The target was a DUF1540 domain-containing protein from Cellulosilyticum: MPQLRCSAQNCAHNSEQCCCRGEIKVAGNEAQHSENTFCSNFYEDQGGARNAVSQEPTVQMNVGCEATNCTHNNNCNCAADSIDVSGYNACNCDDTCCSSFYPK

The starting antibody Fv, numbered sequentially along each chain, was: VH: QVQLVQSGAEVKKPGASVKVSCKASGYTLTSYVSVWVRQAPGQGLEWMGDLYTIVDYAFYSENFKGRVTMTRDTSTSTVYMELSSLRSEDTAVYYCARGNSKHGGYDHWGQGTLVTVSS VL: DIQMTQSPSSLSASVGDRVTITCQASQDIRKELSWYQQKPGKAPKLLIYYANSLQDGVPSRFSGSGSGQDYTLTISSLQPEDFATYYCLQYFNTPYTFGQGTKLEIK

Predicted complex (target, then binder):
Amino acid sequence: MPQLRCSAQNCAHNSEQCCCRGEIKVAGNEAQHSENTFCSNFYEDQGGARNAVSQEPTVQMNVGCEATNCTHNNNCNCAADSIDVSGYNACNCDDTCCSSFYPK
Amino acid sequence: QVQLVQSGAEVKKPGASVKVSCKASGYTLTSYVSVWVRQAPGQGLEWMGDLYTIVDYAFYSENFKGRVTMTRDTSTSTVYMELSSLRSEDTAVYYCARGNSKHGGYDHWGQGTLVTVSS
Amino acid sequence: DIQMTQSPSSLSASVGDRVTITCQASQDIRKELSWYQQKPGKAPKLLIYYANSLQDGVPSRFSGSGSGQDYTLTISSLQPEDFATYYCLQYFNTPYTFGQGTKLEIK
Repeated sequence: MPQLRCSAQNCAHNSEQCCCRGEIKVAGNEAQHSENTFCSNFYEDQGGARNAVSQEPTVQMNVGCEATNCTHNNNCNCAADSIDVSGYNACNCDDTCCSSFYPK
Repeated sequence: QVQLVQSGAEVKKPGASVKVSCKASGYTLTSYVSVWVRQAPGQGLEWMGDLYTIVDYAFYSENFKGRVTMTRDTSTSTVYMELSSLRSEDTAVYYCARGNSKHGGYDHWGQGTLVTVSS
Repeated sequence: DIQMTQSPSSLSASVGDRVTITCQASQDIRKELSWYQQKPGKAPKLLIYYANSLQDGVPSRFSGSGSGQDYTLTISSLQPEDFATYYCLQYFNTPYTFGQGTKLEIK
């Protein structure tokens, strides 16, 4: 299980750059660069619902990954020791990306 | 007022370990990332790692991963960095800093701790 | 690892001058870059975060710009207290890396 840090501070699941989900999915099945990937579980915090759906923050994360061109992808799961998800000021999923994407 | 006060300068021999403390005041330790950065004499800044104090977990630079440990004590609002198997090239000023979780900037820094490694 | 290349390594300028310092990343870092000022014997001080956002308490003569791989710190009218070394930091992907620094000296 990768150790995840996530800069998407506007995500309802984000707490202090950690994720309150036990699992995420990185999308981007034809990705050639980090910018072609995104966290499909991003949900913008509109100022109310964050605590109602969030667990305690954790760094260990089940990471599904559709980006089969990434060297870390093993059978649609991320096999990296740790990954960064980037998304400062993100408004939707497409504003996030897996910063740790590395093409085969 | 936010303040980070580090432990004093240390002189060590090669092969020893050093543990630098950083006492935080003016904020809740678990609401911010704690960061360690070093600077060798006359050189630039080098990121060593950061401690996500909310989950008590550190991400280390690979350059130090086998030799560095970062920990917290929330009861004293203190974070620690321990560097083992010291070499002469580890001679540097070691800074703790506070990483702002909303924007990633290191917005407050300790005064620095000089660690000198000499035989 | 992402390499951060600052330019120039040093420069001399006069009070009142407009000064520009650049950082180039070895890959797109999506504006996840901060700028720091460091005076001799002192800890660094945060100036700019997220490429172009001014830290509270920093004078408005400091500004940041850029996107992708190319980022710039500008001092619009240099003051005596601005003579220092300046560093950029990328925090897009670990290991986080600083530029090598730009020393700004009084002419």

All structures and outcomes described here were predicted by computation, and none was checked by experiment.

The first variant combined light-chain N93Y and Y96L. N93 had rested against target S99 and hydrogen-bonded to S100, while Y96 had lain against target R5 and hydrogen-bonded to it. The variant ranked lower than the starting design, which remained the incumbent, the best design so far. No reliable bound structure emerged, so neither replacement could be singled out.

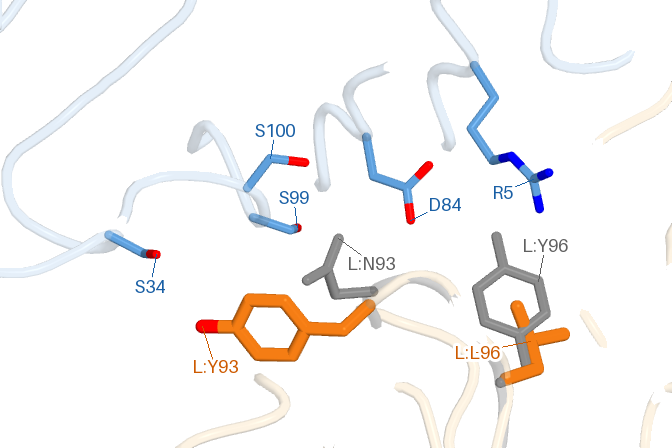
Light-chain N93Y and Y96L are overlaid on the earlier pose near target R5, S34, D84, S99 and S100, with old side chains gray, new ones orange and target residues blue. Dashes in these pictures mark polar contacts in a single prediction; the text counts only contacts that most of the models share.

Heavy-chain V55I enlarged a CDR-H2 side chain that touched target C18 and P57, and heavy-chain K102Y altered a CDR-H3 residue whose backbone hydrogen-bonded to target Q9. Predicted affinity fell, and the pair was dropped. The binding geometry was too uncertain to show whether added bulk or lost charge mattered.

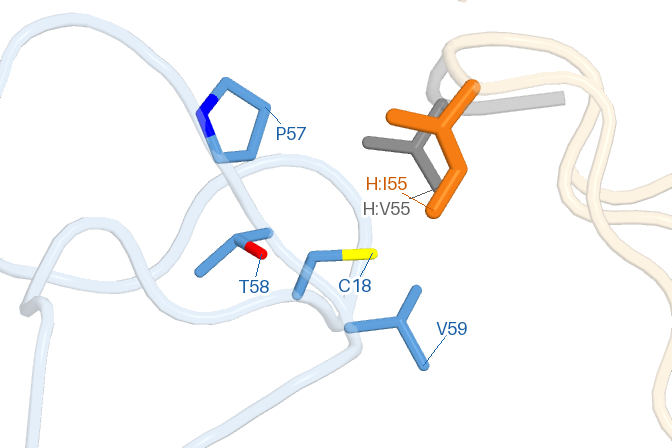
Heavy-chain V55I is shown with target C18, P57, T58 and V59.

Next came light-chain D28Y and F92Y. D28, in CDR-L1, had held its negative charge near target E35, and F92, in CDR-L3, had contacted target S86, C97 and S99. The modelled interface improved, and this variant became the incumbent. Y28 now leaned against E35. Y92 kept the old ring's contacts, hydrogen-bonded to target S34 and added a bond from its backbone to S86. Relief of charge repulsion and a well-placed hydroxyl were both plausible contributors.

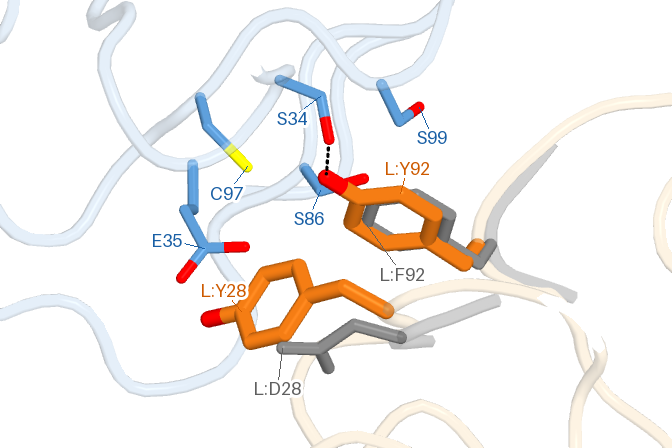
Light-chain F92Y and D28Y are shown with target S34, E35, S86, C97 and S99.

Heavy-chain F59W was then paired with light-chain N93Y. F59 had touched target Q3, R5, V59 and S82, and N93 had engaged target S99 and S100. This variant ranked far below the incumbent and could not be placed on the target with confidence. Both side chains had grown, so crowding was a possible cause, although N93Y was never tested alone.

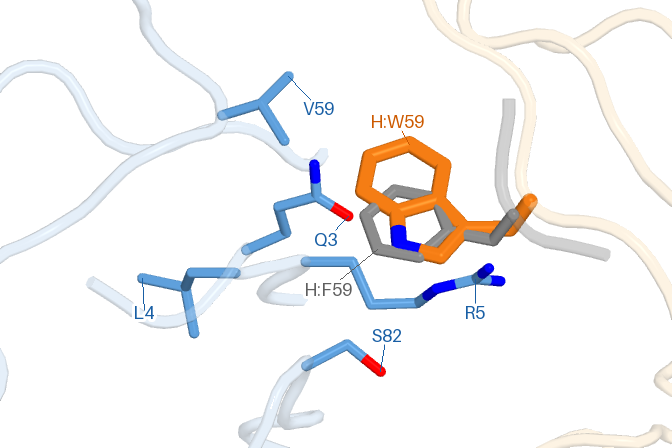
Heavy-chain F59W appears beside target Q3, L4, R5, V59 and S82.

The single replacement light-chain Y92T removed the ring that lay across target S86, C97 and S99 and the hydroxyl that reached target S34. The result was expected to be a much weaker binder, and Y92 stayed. There was no dependable structure to inspect, but threonine was probably too short to cover this surface.

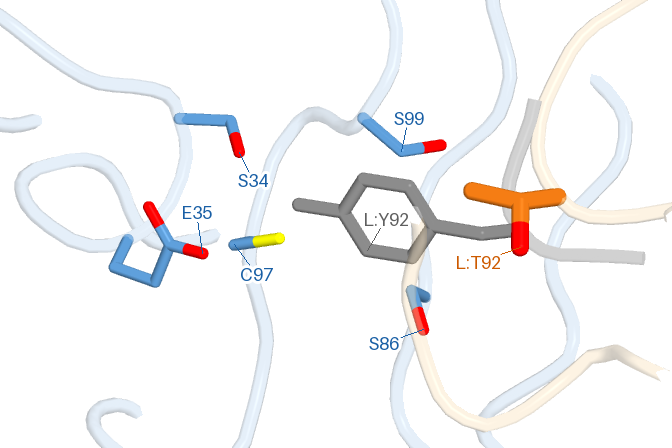
Light-chain Y92T appears beside target S34, E35, S86, C97 and S99.

Another variant joined heavy-chain S31K, at a CDR-H1 position that only grazed target E16, with light-chain Y96F, where tyrosine had both touched and hydrogen-bonded to target R5. It outperformed the incumbent in silico, and both replacements were carried forward. K31 still hardly reached E16, while F96 stayed against R5 without the hydrogen bond. Elsewhere, light-chain R30 gained a salt bridge to target D95, and light-chain T94 gained contact with R5 and a hydrogen bond to target D84. The ring at 96 therefore seemed more useful than its hydroxyl, perhaps because aromatic faces suit arginine. Longer-range attraction between K31 and E16 might also have helped.

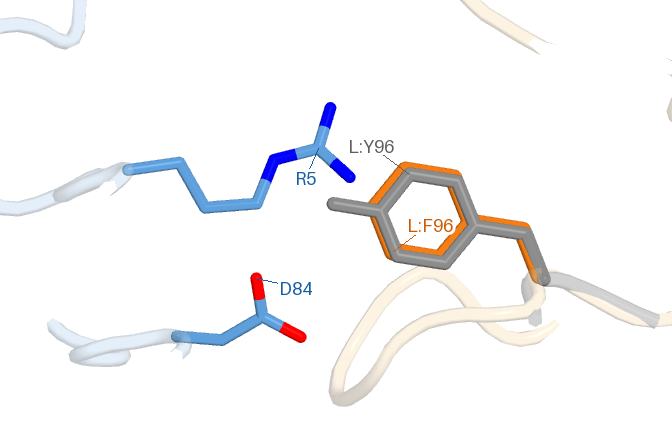
Light-chain Y96F is drawn with target R5 and D84.

Heavy-chain D50G removed the CDR-H2 side chain that formed a salt bridge with target R5. Predicted affinity fell sharply, so D50 was retained. No trustworthy pose was found, but the cost belonged to this replacement alone. R5 probably needed its countercharge, and glycine may also have loosened the local backbone.

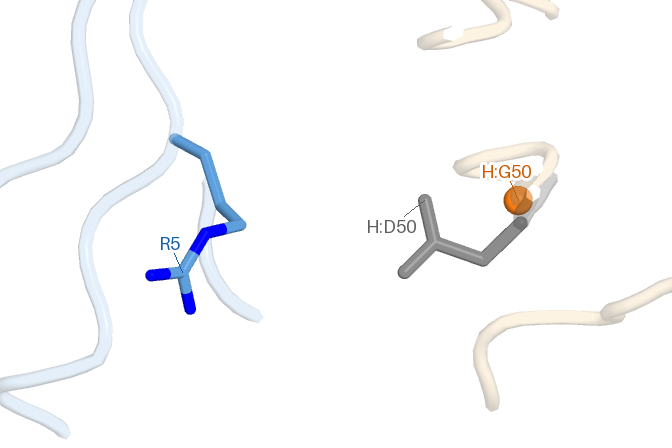
Heavy-chain D50G is drawn with target R5.

Light-chain Y92T and F96L exchanged two rings for smaller side chains. Y92 had bonded to target S34 and covered S86, C97 and S99, and F96 had flanked target R5. The modelled interface deteriorated, leaving the incumbent in place. T92 made only a backbone hydrogen bond to R5, L96 scarcely met that arginine, and the salt bridge from heavy-chain D50 disappeared. The rings may thus have helped to hold the surroundings of R5 in position.

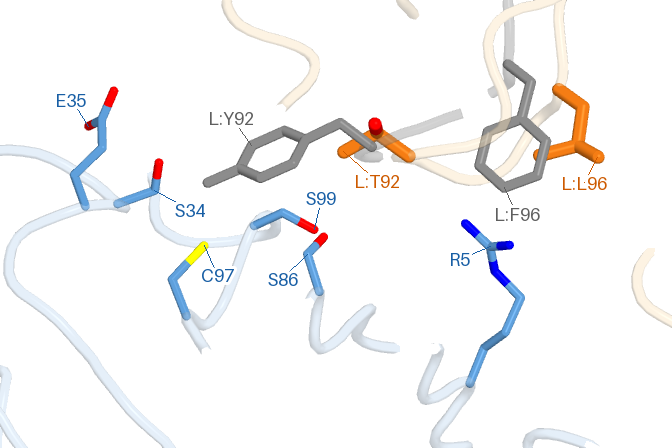
Light-chain Y92T and F96L are shown among target R5, S34, E35, S86, C97 and S99.

In CDR-L1, light-chain Y28K was combined with E32Q. Y28 had rested on target E35, while E32 had hydrogen-bonded to target S86 and the backbone of Y88. The variant ranked lower and was set aside. Despite its opposite charge, K28 only brushed E35. Q32 kept the S86 bond but not the one to Y88, and light-chain R30 lost both its own Y88 backbone bond and its salt bridge to target D95. One reading was that the charge of E32 had helped to organize this polar network, though the loss of the Y28 ring could also have counted.

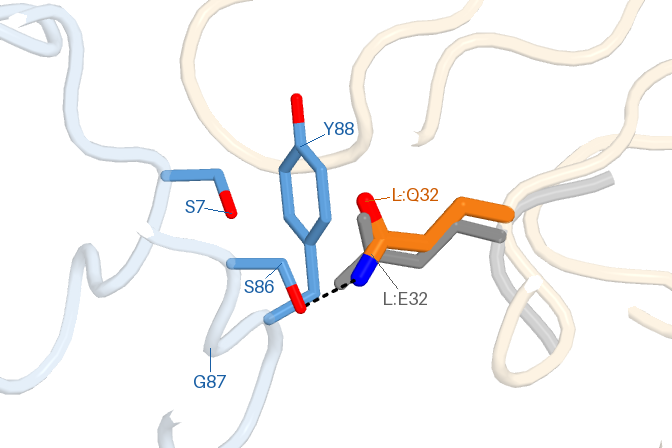
Light-chain E32Q is shown with target S7, S86, G87 and Y88.

Heavy-chain Y52F took the hydroxyl off a CDR-H2 ring nestled against target R5, Q17 and C18. Predicted affinity rose, making this the new incumbent. F52 touched the same residues, so the contacts did not explain the gain. However, the hydrogen bond that Y52 made to Q17 in the starting design had already gone, and removing a poorly satisfied hydroxyl may have lowered the cost of shedding water on binding.

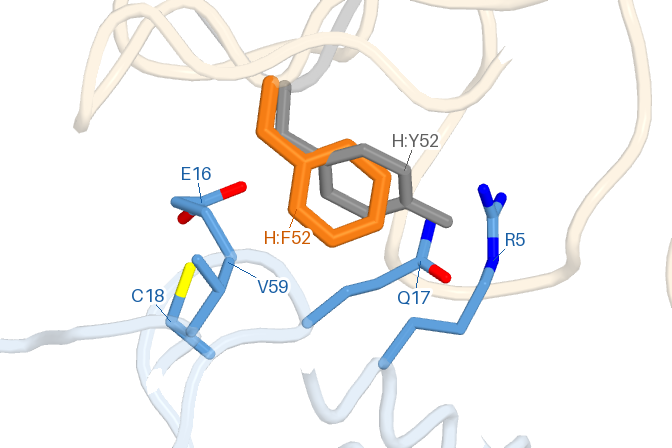
Heavy-chain Y52F appears with target R5, E16, Q17, C18 and V59.

Light-chain Y28E and R30G followed. Y28 had contacted target E35, and R30 had touched target G87, bonded to the backbones of Y88 and D95, and paired with the charge of D95. The variant underperformed in silico and was not kept. E28 still touched E35 but brought like charges together, G30 had no stable contact, and light-chain Y92 lost its bond to target S34. Repulsion and the missing arginine network were both likely costs.

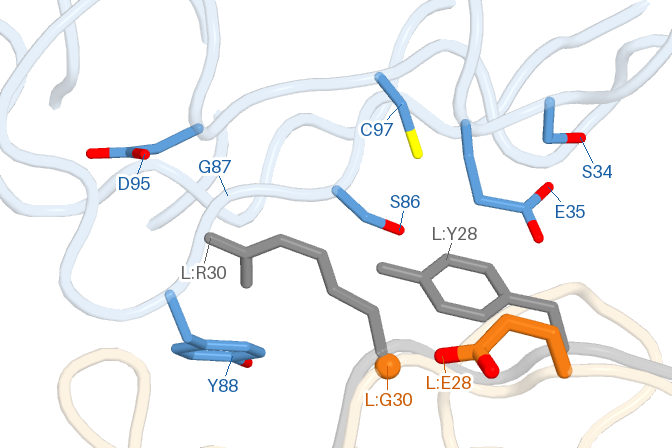
Light-chain R30G and Y28E appear with target S34, E35, S86, G87, Y88, D95 and C97.

Heavy-chain F52P replaced the ring beside target R5, Q17 and C18, while heavy-chain G104H added a side chain where CDR-H3 had just skimmed target Y88. The modelled interface deteriorated greatly, and the incumbent stood. P52 touched target E16 and C18 but no longer R5 or Q17, H104 met target S7 and Q17, and heavy-chain S101 lost its hold on E16. Proline may have distorted the loop as well as vacating the ring's space, and histidine may have displaced its neighbours.

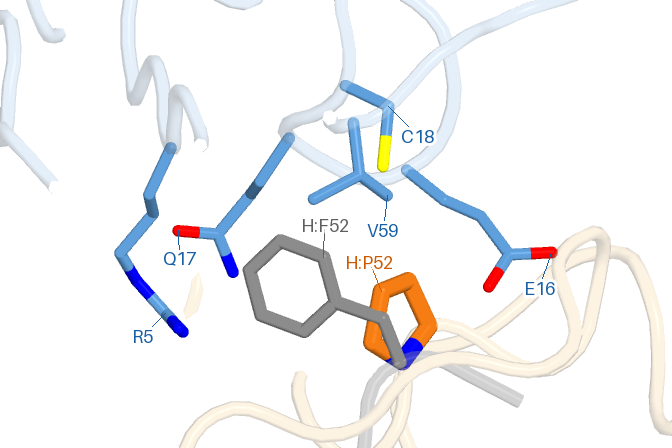
Heavy-chain F52P is drawn beside target R5, E16, Q17, C18 and V59.

Heavy-chain F52S and V55Q made two hydrophobic positions polar. F52 had lain against target R5, Q17 and C18, and V55 against target C18 and P57. This design was expected to bind far more weakly than the incumbent and was discarded. S52 hydrogen-bonded to target E16, and Q55 bonded to target S15 while keeping the valine's contacts. Meanwhile, heavy-chain S101 lost its bond to E16 and heavy-chain I54 left P57. New hydrogen bonds, which must compete with water, apparently could not repay the lost hydrophobic contact.

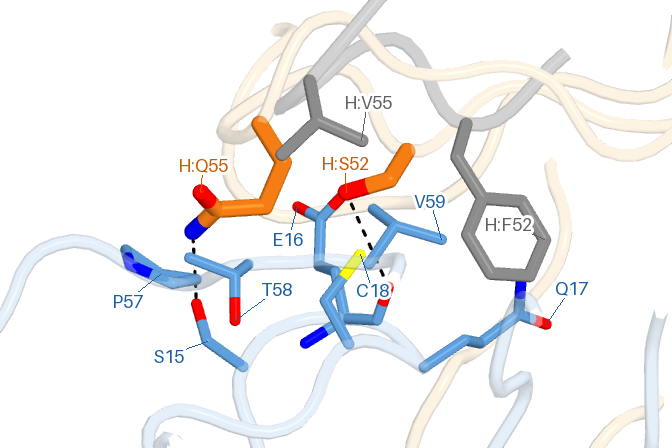
Heavy-chain F52S and V55Q are drawn beside target S15, E16, Q17, C18, P57, T58 and V59.

Heavy-chain F52L put an aliphatic side chain where the ring had met target R5, Q17 and C18, and heavy-chain G104S replaced the glycine at the edge of target Y88. The pair ranked lower, so neither was adopted. L52 reached Q17 and C18 but not R5. S104 hydrogen-bonded to target Q9 and Q17, while heavy-chain S101 again let go of target E16. Leucine, serine and proline at 52 had all missed R5, suggesting a need for an aromatic ring, although each had come with a second replacement.

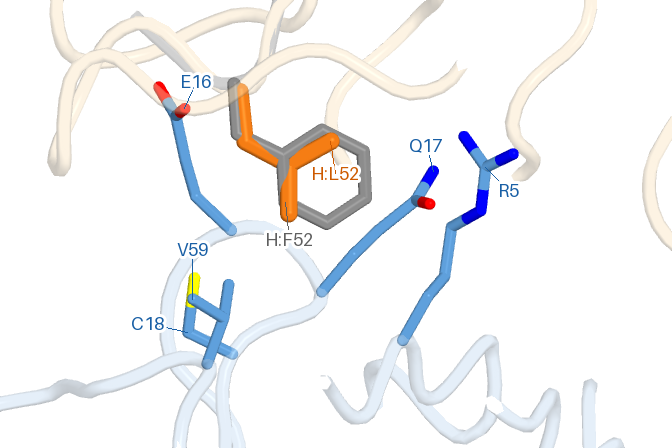
Heavy-chain F52L is shown near target R5, E16, Q17, C18 and V59.

Light-chain Y28D and Y92F restored two starting residues. Y28 had leaned on target E35, and Y92 had bonded to target S34 while covering S86, C97 and S99. Predicted affinity fell, and both tyrosines stayed. D28 once more placed a negative charge near E35, and F92 kept the ring contacts without the S34 bond. This mirrored the earlier gain from the opposite pair of replacements and supported the same explanation.

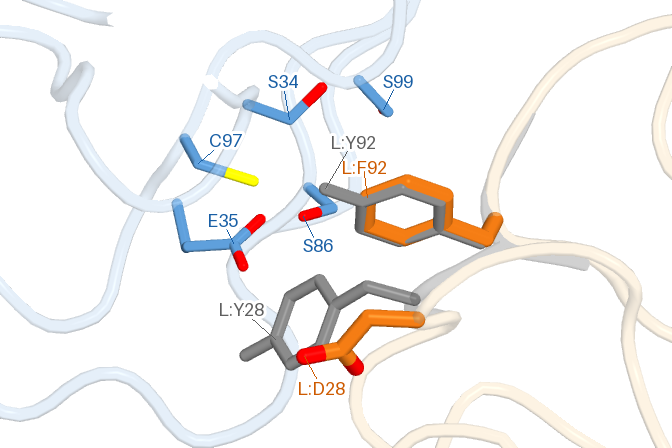
Light-chain Y92F and Y28D are shown near target S34, E35, S86, C97 and S99.

Light-chain Y92F was also combined with T94S. Y92 had supplied the bond to target S34, while T94 had touched target R5 and D84, bonding to D84 through both backbone and side chain. In silico, the variant underperformed the incumbent. F92 again lacked the S34 bond. S94 gained a hydrogen bond to R5 but kept only the backbone bond to D84. The tyrosine hydroxyl, the snug fit of the threonine methyl group, or both had probably been useful.

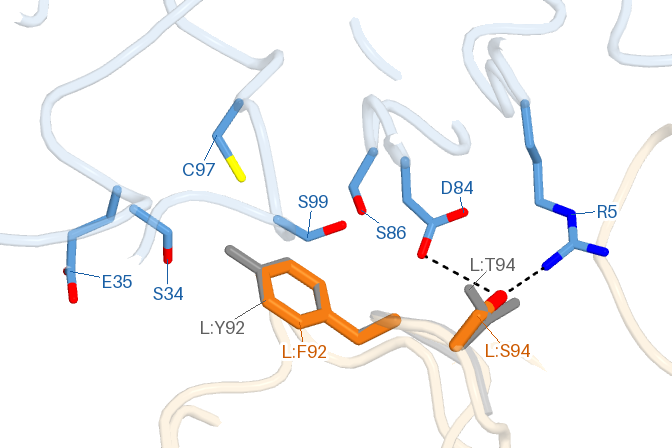
Light-chain Y92F and T94S appear among target R5, S34, E35, D84, S86, C97 and S99.

The best design overall carried heavy-chain S31K and Y52F with light-chain D28Y, F92Y and Y96F. It ranked far higher than the start, and its interface was predicted with moderate confidence. Its sequence was: VH: QVQLVQSGAEVKKPGASVKVSCKASGYTLTKYVSVWVRQAPGQGLEWMGDLFTIVDYAFYSENFKGRVTMTRDTSTSTVYMELSSLRSEDTAVYYCARGNSKHGGYDHWGQGTLVTVSS VL: DIQMTQSPSSLSASVGDRVTITCQASQYIRKELSWYQQKPGKAPKLLIYYANSLQDGVPSRFSGSGSGQDYTLTISSLQPEDFATYYCLQYYNTPFTFGQGTKLEIK

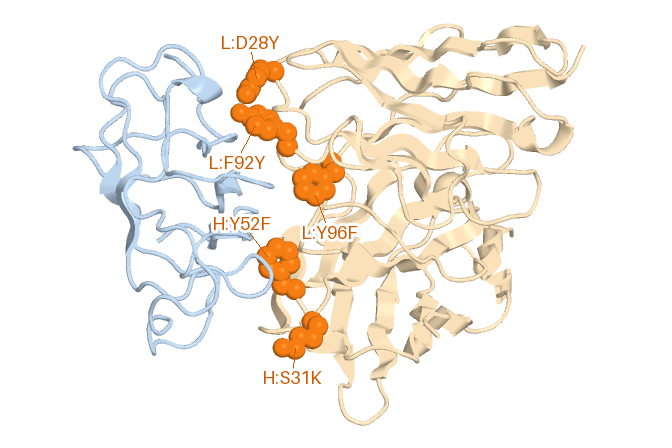
The whole final complex shows the target in pale blue and the binder in pale orange, with side chains that differ from the start as orange spheres.

Taken together, the predictions favored a binder that surrounded target R5 with an acidic side chain at heavy-chain 50 and aromatic rings at heavy-chain 52 and 59 and light-chain 96. Phenylalanine served at all three ring positions, with the clearest evidence at 52. Light-chain 92 was best filled by tyrosine, whose ring covered target S86, C97 and S99 and whose hydroxyl had a partner in S34. Tyrosine also suited light-chain 28, beside target E35.

The favored design kept light-chain R30 and E32 for the polar network around target S86, Y88 and D95, light-chain N93 and T94 for target S100 and D84, and a small hydrophobic valine at heavy-chain 55. Light-chain Y50 and Y91 lay against target Y88 but were never varied. The predictions weighed most clearly against removing heavy-chain D50 or the ring at light-chain 92. With less certainty, because the replacements came in pairs, they also argued against acidic residues near target E35, extra bulk at heavy-chain 59 and 104 or light-chain 93, and trading aromatic contact for additional hydrogen bonds.